The target is an FAD:protein FMN transferase from Myxococcota, and the chain used here may represent a single domain of it. The binder is a nanobody (VHH).

Target sequence: MAAAAPLPPRIRRTLELVYGVPGVTAARVWQWHNCVAVGVRPSSACAPAELLGRVEAAVSGLREADETWDFGLLDA

Starting nanobody: QLQLVESGGGLVQAGGSMRLSCAASGSLSSSVVGWHRQAPGKQRELVAAILDSIPFYDDSVKGRFTISRDNTKNTVYLQMNSLKVEDTAVYYCARWNDGGNYFAYWGQGTQVTVSS

The two are predicted to dock like this:
């Protein structure tokens, strides 16, 4: 029986930084090749566009030069 | 057990358009769903994927293919425009398994054949 794999270290670190942003109620991070997708669900008190900007800033130090990072909202 | 069923494939002339559908037996919210293709003698490759509202495209299809989702129908679509002979393949959809870090729940596939 195959065991569940742990989260890759970069994905785990990215999630840590995302959840550190006030107003994030849920997060998903997905990476494939050089592309990273970051989805968040905002609390009802947060303007979504402002939250996404703060999330982008919070994780900016993790970006590598050849990567594409896309940010968006998770379904409610 | 989640099941995915592809449809919409067929024969199309180069330069033409086609839309594929991937119907799921359950909710796809907060899931990554990917469209993959496999040409004869080649490895299966991810073509496009979607995490809720966030799409991803392989460079070979960027600008020509559009992935989208209709949550009311639990269906993911792949709109393929400006088709080329090299797009000929069996197209599969699958959902990402977060626990194992791989795509799973593969459908049986739908053949797309692009004639010159």
């Amino acid at each position: 029986m195959a065991a569940a794999a742990p989260l890759p270290p970069r994905i785990r670190r990215t999630l840590e930084l995302v959840y550190g942003v006030p107003g994030v109620t849920a997060a998903r991070v997905w990476q494939w090749h050089n592309c990273v997708a970051v989805g968040v669900r905002p609390s009802s008190a947060c303007a979504p566009a402002e939250l996404l900007g703060r999330v982008e800033a919070a994780v900016s130090g993790l970006r590598e030069a050849d990567e594409t990072w896309d940010f968006g909202l998770l379904d409610a | 057990q989640l099941q995915l069923v592809e449809s919409g494939g067929g024969l199309v002339q180069a330069g033409g358009s086609m839309r594929l559908s991937c119907a799921a037996s359950g909710s796809l919210s907060s899931s990554v769903v990917g469209w993959h293709r496999q040409a004869p003698g080649k490895q299966r490759e991810l073509v496009a994927a979607i995490l809720d509202s966030i799409p991803f495209y392989d460079d070979s299809v960027k600008g020509r293919f559009t992935i989208s989702r209709d949550n009311t129908k639990n269906t993911v679509y792949l709109q393929m425009n400006s088709l080329k002979v090299e797009d000929t393949a069996v197209y599969y959809c699958a959902r990402w398994n977060d626990g194992g870090n791989y795509f799973a729940y593969w459908g049986q596939g739908t053949q797309v054949t692009v004639s010159s």

The site lies across the target's β-strands, which present the aromatic rings of W30 and W32 and the positively charged R28. Loops near both ends of the target chain add A5 and the segment from L74 to A76. Residues are numbered sequentially along each chain, not by an antibody convention.

All structures and effects on binding described here are computed rather than measured. Each step mutates the best design so far, called the reference, and is compared with it.

## Step 1: S53W

In the nanobody's CDR2, S53 hydrogen-bonds to the backbone of target L73. Its mutation to tryptophan is disfavored by the calculation, and serine stays. No reliable binding pose emerges, perhaps because the large indole both removes the hydroxyl and crowds the target's backbone.

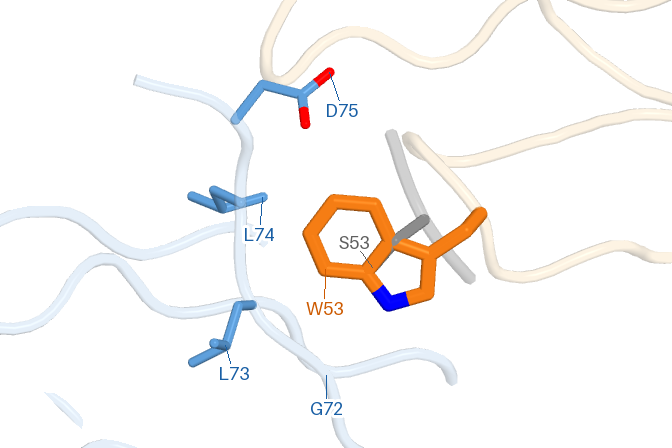
S53W beside target G72, L73, L74 and D75, with the old side chain gray, the new one orange and the target residues blue. Here and below, any dashes link polar atoms that lie close in one sampled model; the text goes by what most predictions agree on, which may be fewer bonds.

## Step 2: G99E

G99E adds an acidic side chain in CDR3, where glycine makes a backbone-to-backbone hydrogen bond with target A5. Predicted binding is stronger, and the variant becomes the reference. E99 preserves that bond and also rests against target A4, although binder F56 loses contact with target W30. The added packing near the target's N-terminus plausibly explains the gain.

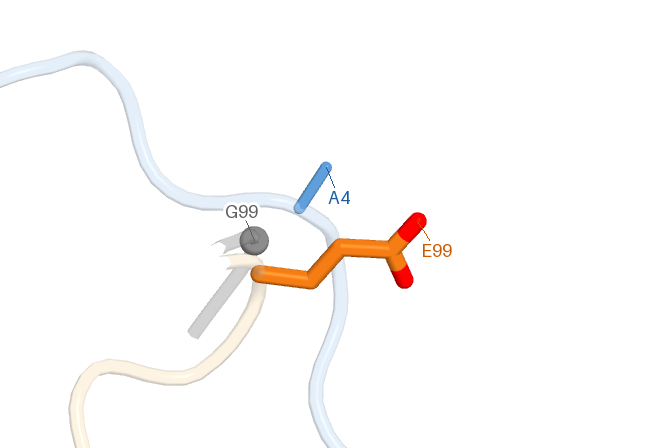
G99E next to target A4.

## Step 3: E99D and G100A

E99D shortens the residue that touches target A4 and A5, while G100A adds a methyl group at a neighboring position with no steady target contact. The pair underperforms in silico and is dropped. D99 only grazes A5, losing the packing and the backbone bond, though binder F56 regains target W30. Aspartate may be too short, or alanine may restrict the loop; this step cannot separate the two.

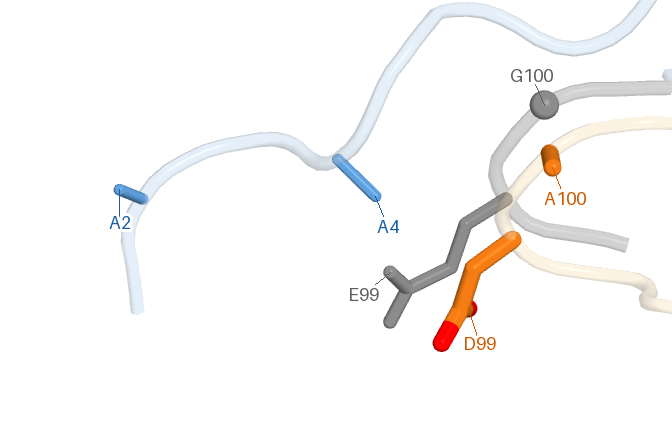
E99D and G100A with target A2 and A4.

## Step 4: Y102L

Y102, in CDR3, has no persistent contact with the target. Replacing it with leucine is predicted to be severely damaging, so tyrosine remains. The variant has no dependable pose, and direct contacts do not explain why. One possibility is that the ring supports the shape of CDR3.

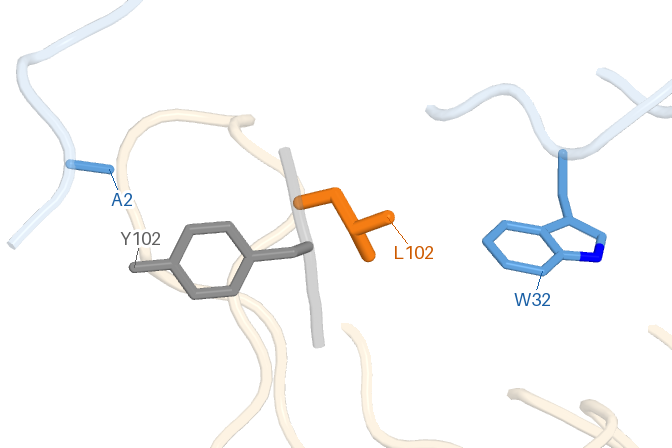
Y102L laid onto the reference pose, with target A2 and W32.

## Step 5: V32E and G100Q

V32E puts a charge in CDR1, where valine lies against target W30, and G100Q enlarges the noncontacting CDR3 glycine. Predicted binding is much weaker, and neither mutation is kept. The complex cannot be modelled with confidence. Burying a carboxylate against an indole is a likely cost, though Q100 may contribute.

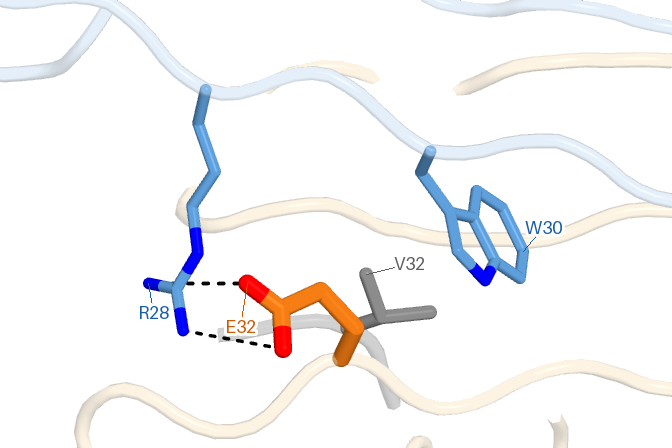
V32E near target R28 and W30.

## Step 6: V32F and E99M

Here phenylalanine replaces the valine touching target W30, and methionine replaces the glutamate touching target A4 and A5. The calculation strongly disfavors the combination, leaving the reference unchanged. No convincing pose is found. Phenylalanine may be too bulky beside W30, but its effect is entangled with that of M99.

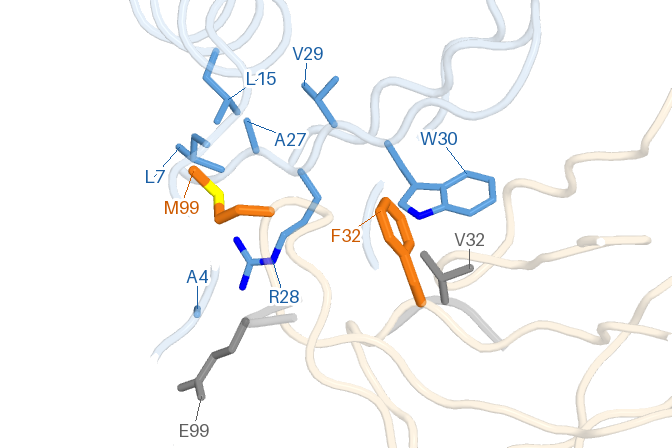
V32F and E99M among target residues including A4, R28 and W30.

## Step 7: V32W

V32W alone exchanges the small contact with target W30 for the largest aromatic side chain. It underperforms in silico by a wide margin and is discarded. The pose is again unresolved. Since tryptophan is also hydrophobic, the result suggests that space at this position is limited.

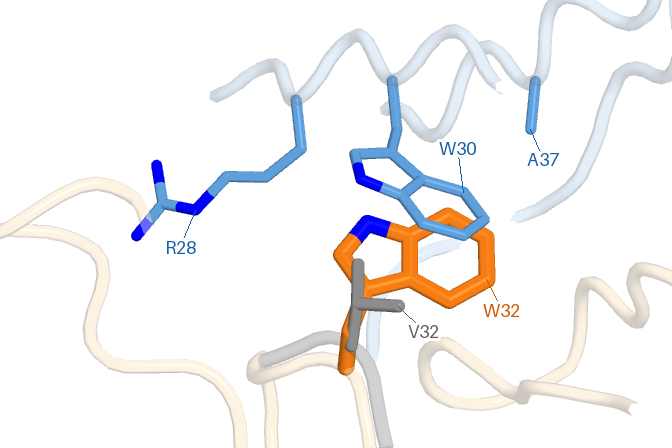
V32W with target R28, W30 and A37.

## Step 8: S53F

S53F substitutes a phenyl ring for the hydroxyl of the serine bonded to target L73. Predicted binding is far weaker, so S53 is retained. As with tryptophan, no trustworthy pose results. Both outcomes fit a position that needs a small polar residue to approach the target's backbone.

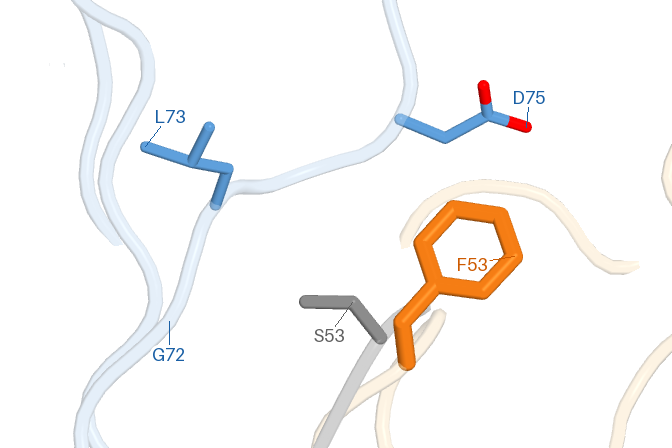
S53F beside target G72, L73 and D75.

## Step 9: F56Y

In the reference, F56 of CDR2 sits against target W32 and C35. Adding a hydroxyl through F56Y is predicted to be advantageous, and the mutation is carried forward. Y56 keeps both partners and reaches target W30, which framework residue L46 now also touches. No new hydrogen bond appears, so the benefit probably comes from better seating against the tryptophans.

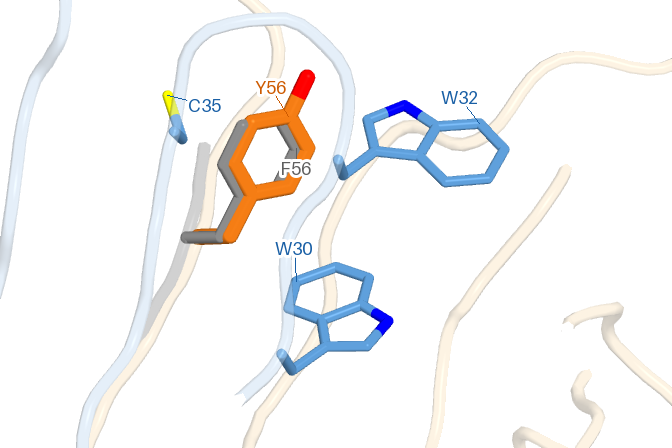
F56Y with target W30, W32 and C35.

## Step 10: L51M

L51 of CDR2 nestles against target R28 and L74, and L51M makes it longer and unbranched. The variant underperforms in silico, so leucine stays. M51 still touches R28 but trades L74 for target A37 and V38. The branched leucine seems to fit better, and new contacts need not compensate for a lost one.

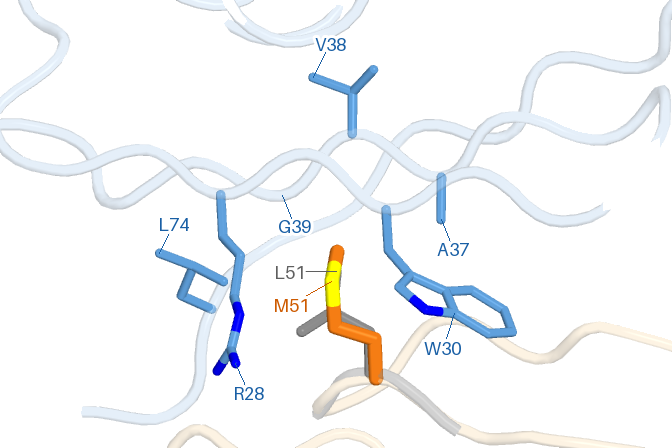
L51M among target residues including R28, A37, V38 and L74.

## Step 11: D98K

D98K reverses the charge of the CDR3 residue that forms a salt bridge with target R28. It is heavily disfavored by the calculation and is not adopted. The nanobody has no well-defined placement, consistent with attraction to the arginine turning into repulsion.

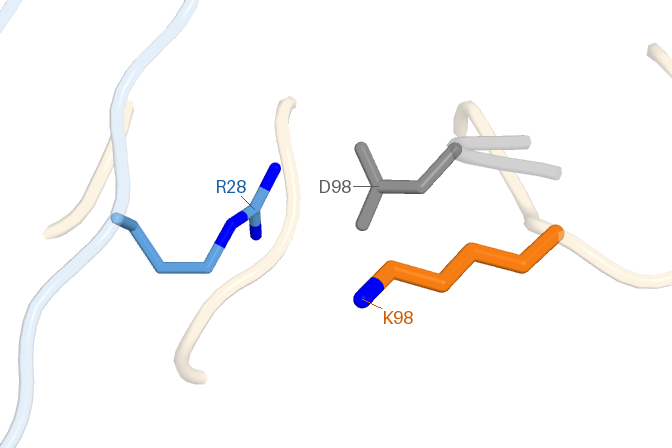
D98K laid onto the reference pose, with target R28.

## Step 12: V32Q

V32Q places a neutral, polar side chain where valine meets target W30. The mutation is predicted to be highly damaging, and the reference stands. Once more, no reliable pose emerges. Every replacement tried here is larger than valine, and some are also polar, suggesting a need for a compact hydrophobic residue.

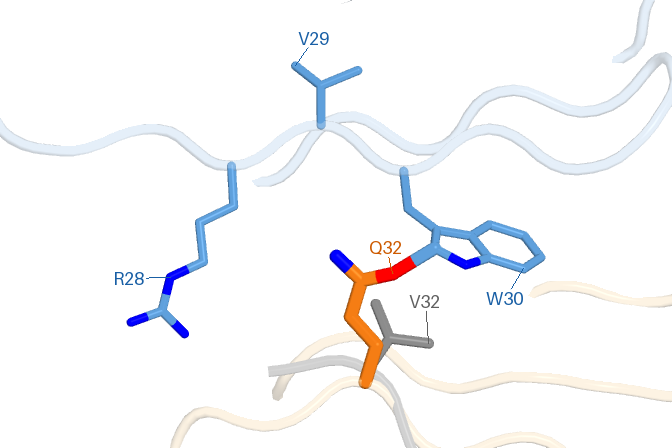
V32Q near target R28, V29 and W30.

## Step 13: D98E

D98E lengthens the acidic partner of target R28 by a methylene group. This variant outperforms the reference in silico and takes its place. E98 makes the same salt bridge, so the contacts alone do not account for the improvement. Its longer reach may allow better geometry between the charges.

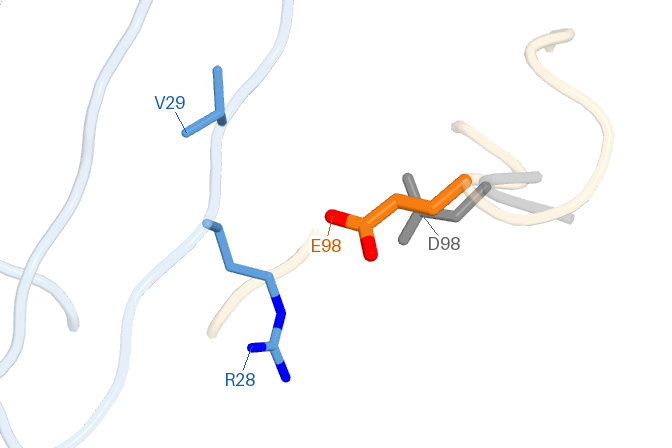
D98E with target R28 and V29.

## Step 14: S30Y and G100T

S30Y enlarges a CDR1 serine that touches target R28, shares a backbone hydrogen bond with it, and hydrogen-bonds to target R41. G100T accompanies it, at the glycine without a steady target contact. The pair is favored by the calculation and becomes the reference.

Y30 retains the serine's interactions, lies against target L74 and D75, and hydrogen-bonds to the D75 backbone. Binder S29 also gains contact with D75, while T100 merely brushes target A5. The contacts point to tyrosine as the likelier contributor, but neither mutation is tested alone.

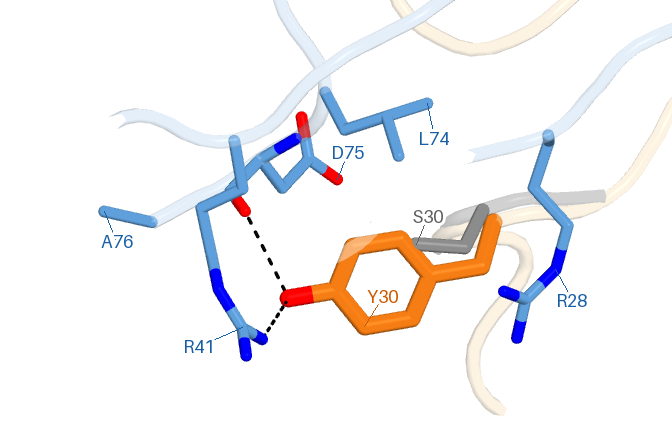
S30Y with target R28, R41, L74, D75 and A76.

## Step 15: Y30G

Y30G removes the side chain spanning target R28, L74 and D75, with T100 left in place. Predicted binding is much weaker, and tyrosine is kept. G30 holds only the backbone bond to R28, and binder S29 loses its packing and hydrogen bond with D75. This supports an important role for the tyrosine, although glycine may also loosen CDR1 in a way that serine would not.

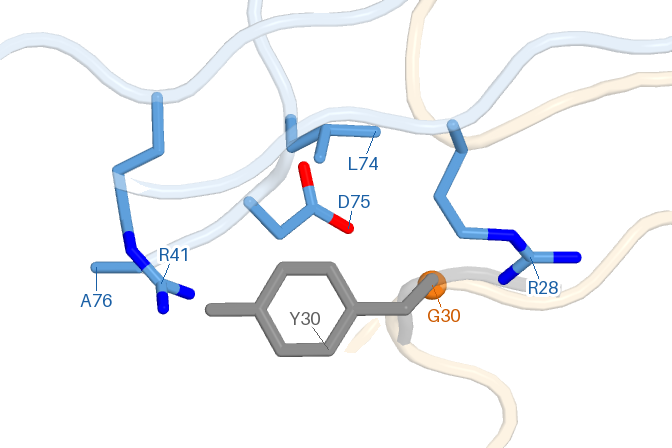
Y30G with target R28, R41, L74, D75 and A76.

## Step 16: L51Q

L51Q introduces an amide where leucine contacts target R28 and L74. The calculation strongly disfavors it, and leucine remains. No credible pose is obtained. Together with L51M, this suggests that changing the shape here is costly and adding polarity is more so.

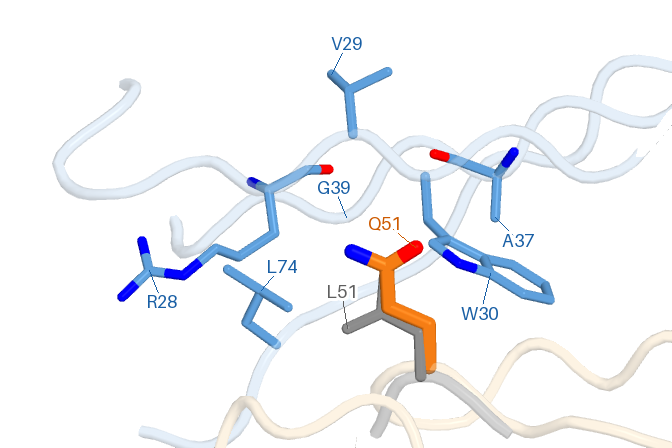
L51Q laid onto the reference pose, with target residues including R28, W30 and L74.

## The final design

The best design is the reference established in step 14, carrying S30Y, F56Y, D98E, G99E and G100T. Its predicted binding is far stronger than that of the starting nanobody, and its interface is modelled with confidence.

Final sequence: QLQLVESGGGLVQAGGSMRLSCAASGSLSYSVVGWHRQAPGKQRELVAAILDSIPYYDDSVKGRFTISRDNTKNTVYLQMNSLKVEDTAVYYCARWNEETNYFAYWGQGTQVTVSS

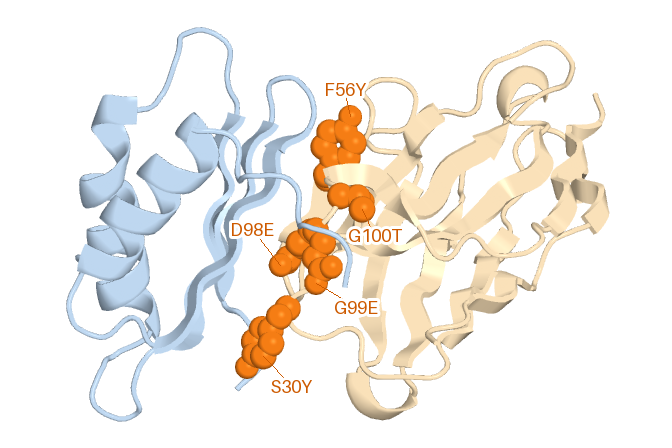
The whole final complex, with the target pale blue, the binder pale orange and the side chains that differ from the start as orange spheres.

## What the target wants from a binder

Over target W30 and W32, the predictions favor a closely fitted hydrophobic surface, with compact valine at binder position 32 and tyrosine at 56. Binder L46, A49, W96 and F103 complete this surface, although none is varied here. Around target R28, they favor an acid at 98, preferably glutamate, and leucine at 51.

Toward the target's C-terminus, the favored residues are tyrosine at binder position 30, offering both a ring and a hydroxyl, and a small serine at 53. The untested binder residues R69 and N71 supply a salt bridge and a hydrogen bond to target D75. At the target's N-terminal loop, glutamate is preferred to glycine at binder position 99.

The predictions argue against larger or polar residues at 32, aromatic rings at 53, methionine or glutamine at 51, a positive charge at 98 and glycine at 30. They also favor keeping Y102, which appears to matter even without a steady contact of its own.